# Mutating a nanobody against a DUF1573 protein

The target is a DUF1573 domain-containing protein from Flavobacteriaceae.

Target sequence: MKLKYILVSSLLLAFVFSMAQDKGSLVFDNTVCNYGTLKYGEYAECEFNFTNNGKSDLLINSVKSNSRSLTFKLTDSLILKNQKGKLIVIYDTNDEGPIRKTITIFSDGEPSVYTLSLKGRVLPKP

Starting nanobody (both chains numbered sequentially): QVQLQESGGGLVQAGGSLRLSCAASGRGVEVLNMGWYRQAPGKERELVATINDDGRTNYADSVRGRFTIARDNAKNTVYLQMNSLNPEDTAVYYCNAFPLDILEGGLDAYWGQGTQVTVSS

Structure prediction before any mutation:
């Protein structure tokens, strides 16, 4: 009898604990984008498409990079449950040589951090 | 960098109305998602309302039909008209802004300092 009530009480606490933390979660179509081989000065753009497949709306807090050669455009910072979004990343092709860059997205979701990679190269100026 | 200036909070009787304002200044204010979040004591911060740069709005279910978000793009200001207030609306209300397009660096959310709204019975 007492064990039965203890088990029920524990299950109720776990249930309440679980429901109090509903969070969004982004699922990316791709986490690596390869620009390939680019000519110097060529317009270069990568797309990262995602969906909030989580249990709640998700707010993107920041988009950061380890490079100053990137320009970002984001379709929306609030991604509703089941809503799709897009991050566009433009590379400055005046920056010759290999492209090996990391993008970090911070959000209020679970997981709260997402990492994306850019690859490619820019040929020398003709 | 975006700076946010909030105003309009205060004490109001249940059933009353308040209008919050949040003015944004700085770089990138033309392409901003803006909104209001609130945090009651002992609770997590929750969405109230958002308005994107093209005017599309979203509301939490708890405020839909009572609250209206609007923006004045000429002043880069978002407003939250709060009608039919009840004690459950008592919280600190935070303005939020997110520039969607910048040339270099990164994208960051900006938050106001918060303004207290208290609804008495």
């Amino acid at each position: 009898m007492k064990l039965k009530y203890i088990l029920v009480s524990s299950l109720l606490l776990a249930f309440v604990f679980s429901m109090a933390q509903d969070k969004g979660s982004l699922v990316f179509d791709n986490t690596v984008c390869n620009y390939g081989t680019l000519k110097y000065g060529e317009y270069a753009e990568c797309e990262f498409n995602f969906t909030n497949n989580g249990k709640s709306d998700l707010l993107i807090n920041s988009v950061k990079s380890n490079s100053r050669s990137l320009t970002f455009k984001l379709t929306d910072s609030l991604i509703l449950k089941n809503q799709k979004g897009k991050l566009i990343v433009i590379y400055d092709t005046n920056d010759e040589g290999p492209i090996r860059k990391t993008i970090t997205i911070f959000s209020d979701g679970e997981p709260s951090v997402y990492t994306l990679s850019l690859k490619g190269r820019v040929l020398p100026k003709p | 960098q975006v700076q946010l200036q909030e105003s309009g909070g205060g004490l109001v009787q249940a059933g009353g109305s308040l209008r919050l304002s949040c003015a944004a200044s700085g770089r990138g204010v033309e392409v901003l998602n803006m909104g209001w979040y609130r945090q009651a004591p002992g609770k997590e911060r929750e969405l109230v309302a958002t308005i994107n740069d093209d005017g599309r709005t979203n509301y939490a279910d708890s405020v839909r039909g009572r609250f209206t978000i609007a923006r004045d793009n000429a002043k880069n200001t978002v407003y939250l008209q709060m009608n039919s207030l009840n004690p459950e609306d008592t919280a600190v209300y935070y303005c939020n802004a997110f520039p969607l397009d910048i040339l270099e660096g990164g994208l960051d959310a900006y938050w106001g300092q918060g303004t207290q709204v208290t609804v008495s019975s």

All structures and binding effects here are computed, not measured.

## CDR3 and CDR1 near the target's Ser77

The first variant has isoleucine in place of Phe98 and aspartate in place of Glu104, both in CDR3. Phe98 rests against the target's Ile60, Asn61, Leu74 and Ser77, while Glu104 forms a salt bridge with its Arg68. Should both mutations be made, recognition of the target is predicted to deteriorate. No reliable pose emerges, and either shortened side chain could be responsible.

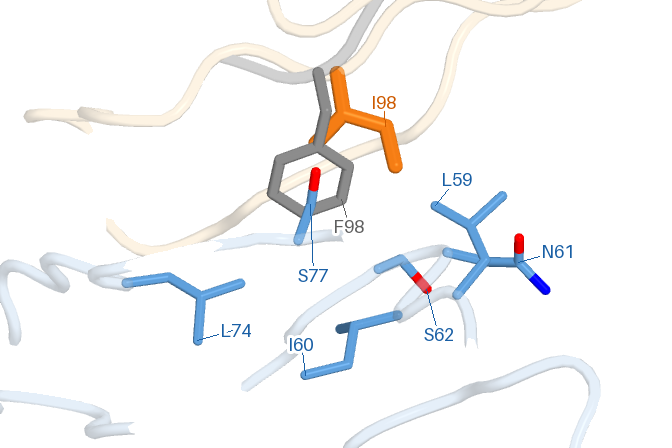
Isoleucine (orange) in place of Phe98 (gray), with target residues in blue, including Ile60, Asn61, Leu74 and Ser77. Dashes in these pictures mark polar contacts in a single prediction; the text follows the consensus of the predictions, so the two can differ.

Next is glycine in place of Asn33, a CDR1 residue that hydrogen-bonds to the target's Asp76 and Ser77. With glycine, the modelled hold on the target loosens. The placement is uncertain, plausibly because no side chain remains to make those bonds.

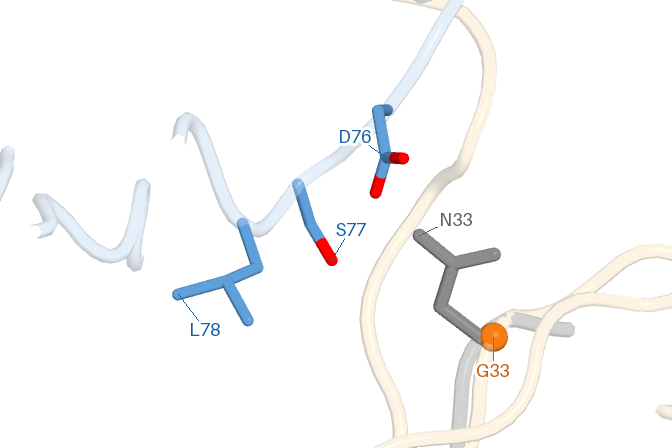
Glycine in place of Asn33, overlaid on the earlier pose near the target's Asp76, Ser77 and Leu78.

What about aspartate in place of Phe98, the ring against the target's Ile60 and Leu74? Here's my read of the prediction: probably a loss in affinity. The model cannot settle on a complex. A small, charged group is likely a poor substitute on this partly hydrophobic patch.

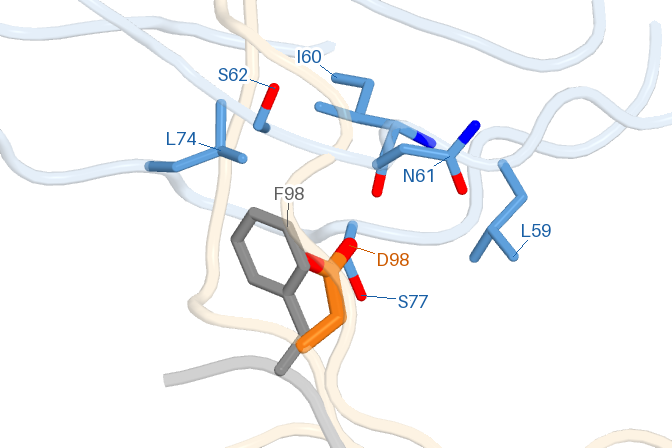
Aspartate in place of Phe98, overlaid on the earlier pose near the target's Ile60, Asn61, Leu74 and Ser77.

Now take arginine in place of Ala109, a CDR3 residue that touches the target's Asn61 and pairs with it backbone to backbone. Of the two, incumbent and variant, the better predicted binder is the variant, by far. Arginine keeps those contacts, lies against the target's Leu59, and hydrogen-bonds to Ser77 and the backbones of Ile60 and Ser77. Its reach and multiple donors seem to outweigh a lost contact between the binder's Asn58 and the target's Leu80. This becomes the incumbent.

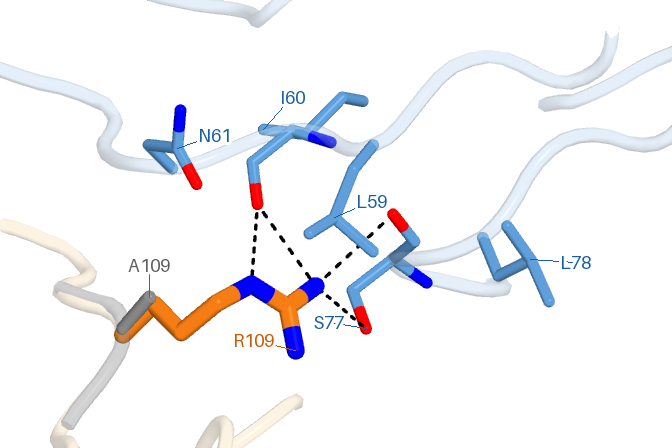
Arginine in place of Ala109, with the target's Leu59, Ile60, Asn61 and Ser77.

## The loops around the target's Val63, Phe72 and Leu74

This variant has histidine in place of Leu32 and isoleucine in place of Leu107. Leu32, in CDR1, has no stable target contact. Leu107, in CDR3, nestles against the target's Val63, Phe72 and Leu74 and shares a backbone hydrogen bond with Val63. In this model, the pair appears to leave the nanobody much worse at binding. His32 bonds to the backbone of the target's Leu74, but Ile107 keeps only its backbone bond, and the binder's Asn33 and Leu100 lose contacts. I suspect the lost packing, though the pair cannot establish that.

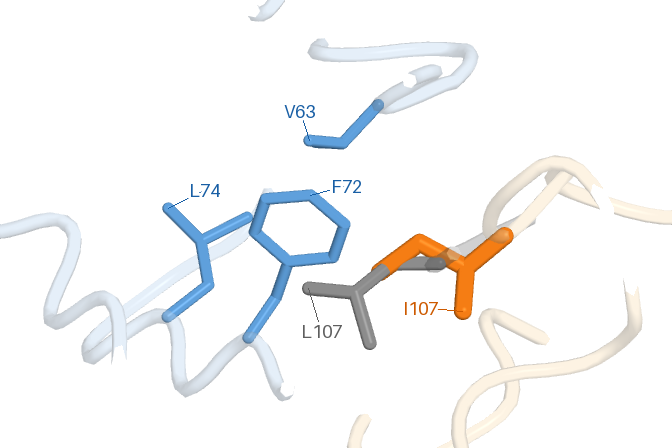
Isoleucine in place of Leu107, with the target's Val63, Phe72 and Leu74.

Then comes serine in place of Gly105, a CDR3 residue with no consistent target contact. Serine leaves the nanobody a weaker predicted binder. It only grazes the target's Ser65, and the binder's Leu100 picks up the target's Thr75. These contacts don't explain the decline; perhaps the loop needs glycine's backbone freedom.

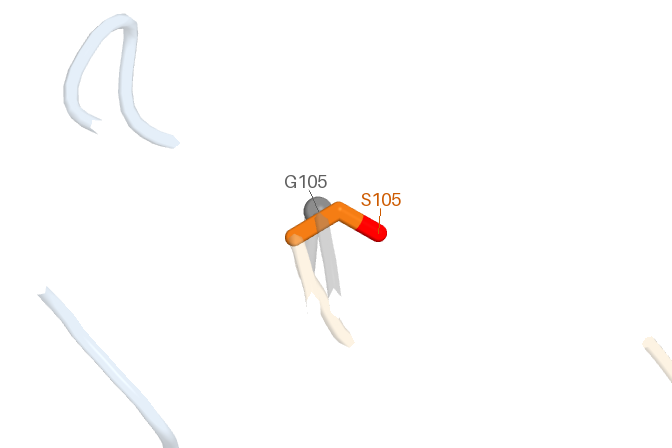
Serine in place of Gly105, with no target residue near enough to draw.

Serine in place of Gly105 is next combined with glutamate in place of Gly106, which only brushes the target's Val63 and Phe72. Should both be made, recognition is expected to deteriorate sharply. Glu106 forms a salt bridge with the target's Lys64, but the binder's Asn33, Leu100 and Asp101 lose contacts with the target's Asp76, Leu74 and Lys73, respectively. Removing two neighboring glycines may distort the loop.

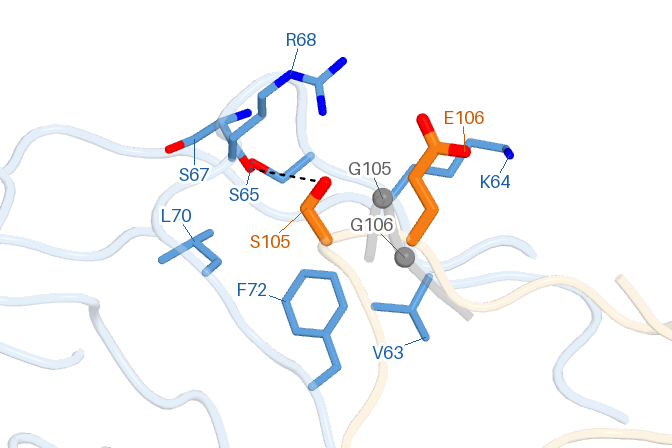
Serine in place of Gly105 and glutamate in place of Gly106, with the target's Val63, Lys64, Leu70 and Phe72.

Another pair is alanine in place of Leu100 and arginine in place of Leu107. Leu100 has a backbone bond to the target's Leu74 and touches Leu74 and Asp76, while Leu107 covers the target's hydrophobic patch around Val63. With both, the predicted hold loosens greatly, and no dependable pose results. Trimming one leucine and putting a charge in place of the other could each cost packing.

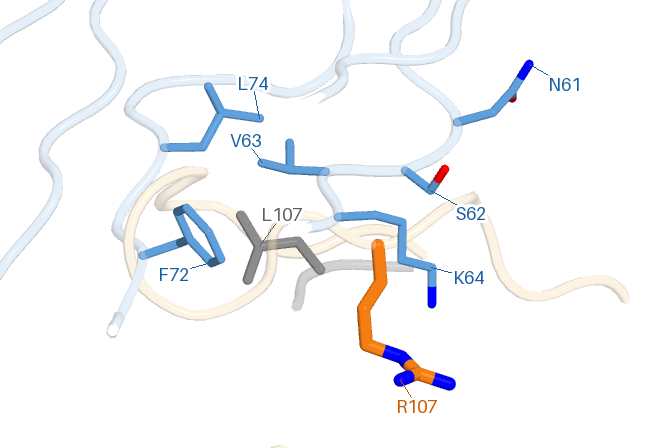
Arginine in place of Leu107, overlaid on the earlier pose near the target's Val63, Phe72 and Leu74.

Consider alanine in place of Pro99, a CDR3 residue that makes no lasting target contact. My read of the model: probably a gain in affinity. Alanine makes none either. The binder's Glu104 regains its salt bridge with the target's Arg68, while its Asn33 and Asn52 lose bonds to the target's Asp76, and its Thr50 leaves the target's Leu78. That trade doesn't explain the gain, but removing proline's constraint may let CDR3 settle better. Ala99 joins Arg109 in the incumbent.

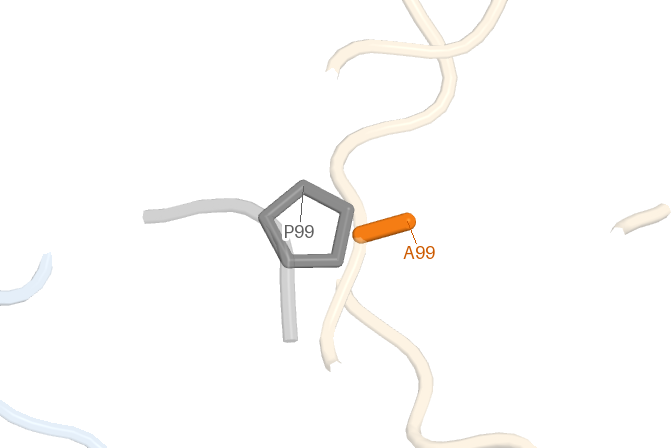
Alanine in place of Pro99, with no target residue within drawing range.

## CDR2 and the base of CDR3

Here we have tryptophan in place of both Asn58 and Arg109. Asn58, in CDR2, skims the target's Leu78 and Leu80, while Arg109 engages its Leu59, Ile60, Asn61 and Ser77. Of the two designs, the incumbent is the far better predicted binder. The variant has no convincing pose. Tryptophan probably cannot reproduce arginine's hydrogen bonds, though bulk at position 58 could also hurt.

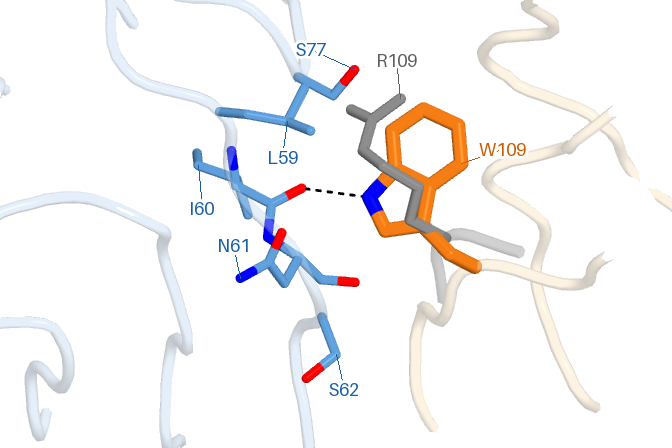
Tryptophan in place of Arg109, with the target's Leu59, Ile60, Asn61 and Ser77.

## Along the target's strands

Serine in place of Gly105 returns on the current incumbent, where the glycine lightly touches the target's Leu70 and Phe72. In this model, serine appears to leave the nanobody much worse at binding, despite a new hydrogen bond to the backbone of the target's Leu70. Every serine variant here fares poorly, which suggests that glycine's flexibility matters more than that bond.

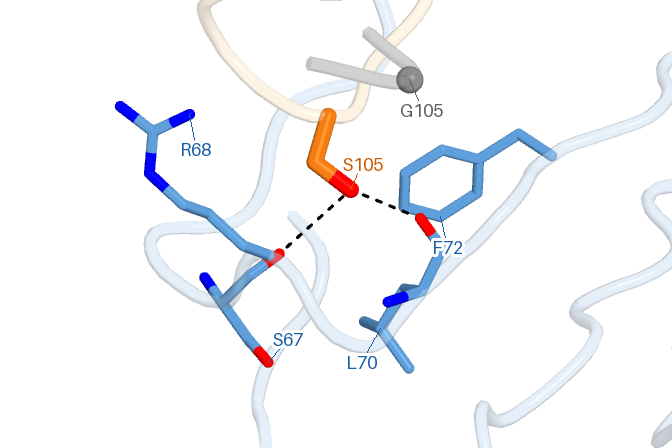
Serine in place of Gly105, with the target's Arg68, Leu70 and Phe72.

Histidine in place of Leu32, which still has no regular target contact, now comes alone. It leaves the nanobody a weaker binder in the prediction. His32 just reaches the target's Phe72, and the binder's Asn52 and Leu103 gain hydrogen bonds to the target's Asp76 and Arg68, respectively. The contacts don't account for this result.

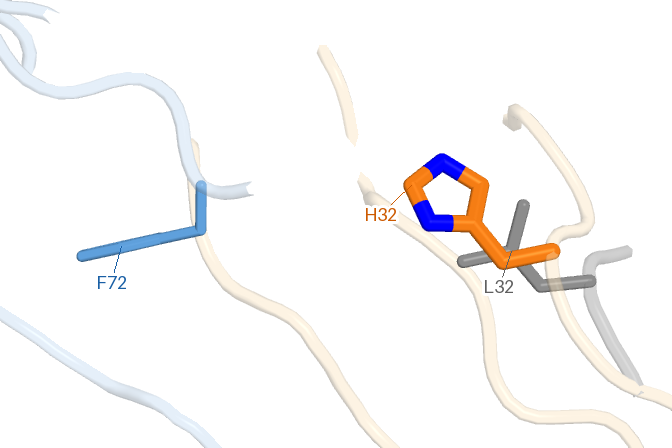
Histidine in place of Leu32, with the target's Phe72.

Isoleucine in place of Leu107, which sits on the target's Val63, Phe72 and Leu74, also gets a solo test. Should it be made, modelled recognition deteriorates steeply. Isoleucine keeps the backbone bond and packing with Val63 and Phe72 but misses Leu74. Branching closer to the backbone apparently fits this patch poorly, despite similar size and hydrophobicity.

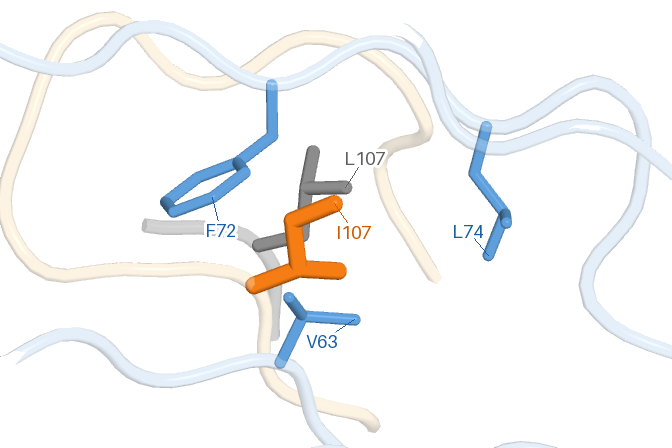
Isoleucine in place of Leu107 on its own, with the target's Val63, Phe72 and Leu74.

Next are aspartate in place of Asn33, by now only grazing the target's Ser77, and glutamate in place of Gly106, in light contact with its Val63 and Phe72. With both, the predicted hold tightens. Asp33 hydrogen-bonds to the target's Ser77, including its backbone. Glu106 lies along the target's Lys64, forms a salt bridge with it and bonds to the backbone of Ser65. The binder's Gly105, retained this time, gains a backbone bond with the target's Phe72. Both acids find plausible partners, but neither can be credited alone. Both enter the incumbent.

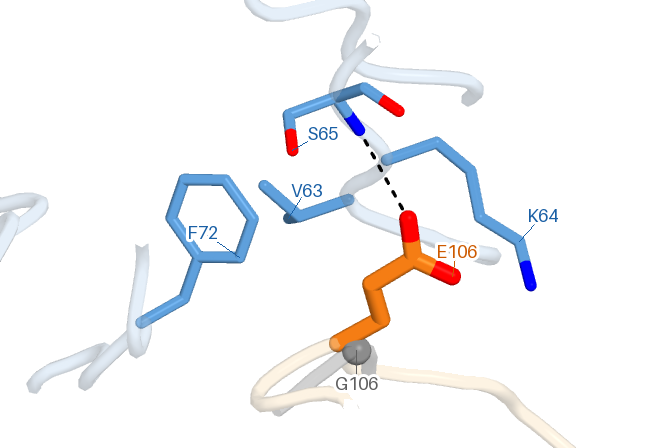
Glutamate in place of Gly106, with the target's Val63, Lys64, Ser65 and Phe72.

Now try valine in place of Asp108, a CDR3 residue also salt-bridged to the target's Lys64. My read of the prediction: probably no real difference, so the incumbent stays. Valine makes only glancing contact with the target's Asn61, Ser62 and Lys64. The binder's Gly105 and Glu106 also lose their new hydrogen bonds and salt bridge. The contacts don't explain the tie, although exposed salt bridges often contribute little.

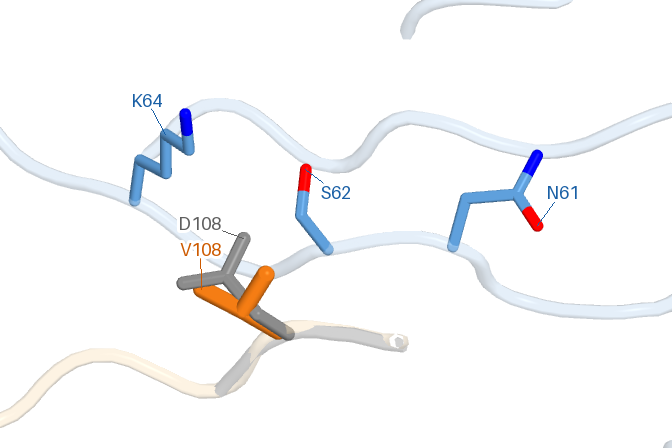
Valine in place of Asp108, with the target's Asn61, Ser62 and Lys64.

Another variant has threonine in place of Leu100, which now leans on the target's Thr71. Between incumbent and variant, the model strongly prefers the incumbent as a binder. The variant finds no trustworthy pose. A shorter, more polar side chain may lose packing or fail to support the loop.

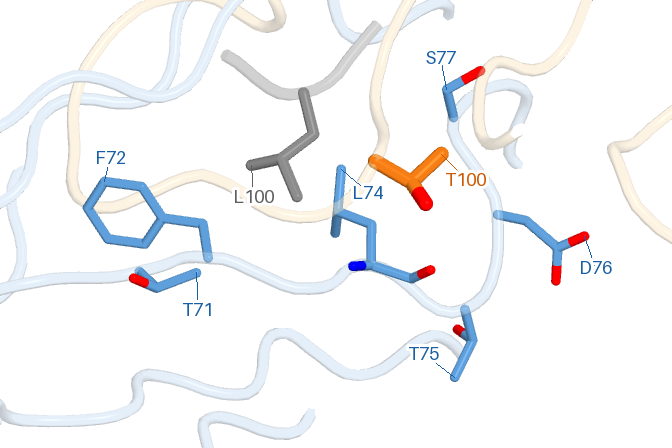
Threonine in place of Leu100, overlaid on the earlier pose near the target's Thr71, Phe72 and Leu74.

Take alanine in place of Phe98, whose ring contacts the target's Ile60, Leu74 and Ser77. In this model, it appears to leave the nanobody far worse at binding. Alanine scarcely reaches the target's Ser77, and the binder's Arg56, Gly105 and Glu106 lose hydrogen bonds. As the other replacements here also suggest, the ring probably anchors the interface.

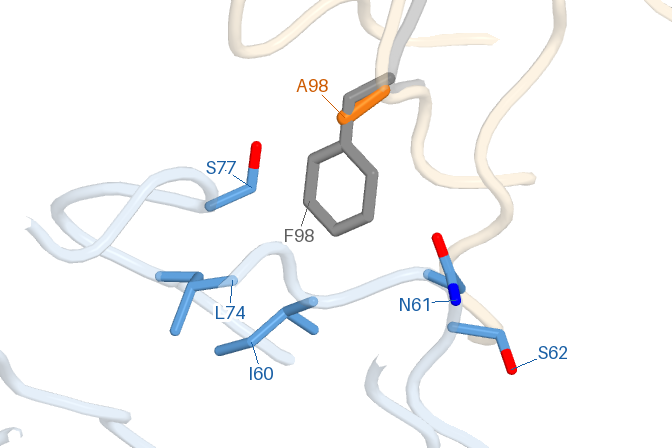
Alanine in place of Phe98, with the target's Ile60, Leu74 and Ser77.

## What this target wants

The best design carries Asp33, Ala99, Glu106 and Arg109. It is predicted to bind far better than the start, with a confidently modelled interface.

Its sequence: QVQLQESGGGLVQAGGSLRLSCAASGRGVEVLDMGWYRQAPGKERELVATINDDGRTNYADSVRGRFTIARDNAKNTVYLQMNSLNPEDTAVYYCNAFALDILEGELDRYWGQGTQVTVSS

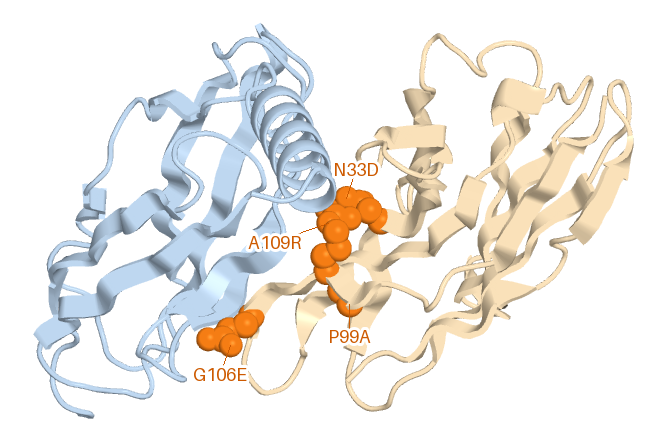
The final complex, with the target pale blue, the binder pale orange and side chains that differ from the start as orange spheres.

The predictions favor a CDR3 that pairs backbone to backbone with the target's Asn61, Val63 and Phe72 while covering its hydrophobic residues. On the binder, that means phenylalanine at 98 and leucine at 100 and 107. Arginine at 109 gives the largest gain, reaching the target's Ile60 backbone and Ser77.

They also favor glycine at binder position 105 and alanine over proline at 99. Aspartate at 33 and glutamate at 106, facing the target's Ser77 and Lys64, are supported only as a pair, while the charge at 108 looks dispensable.

The predictions argue against shrinking the binder's hydrophobic anchors or making them polar, and against glycine at 33, histidine at 32, serine at 105 and even isoleucine at 107. An extra hydrogen bond alone is no assurance of better predicted binding.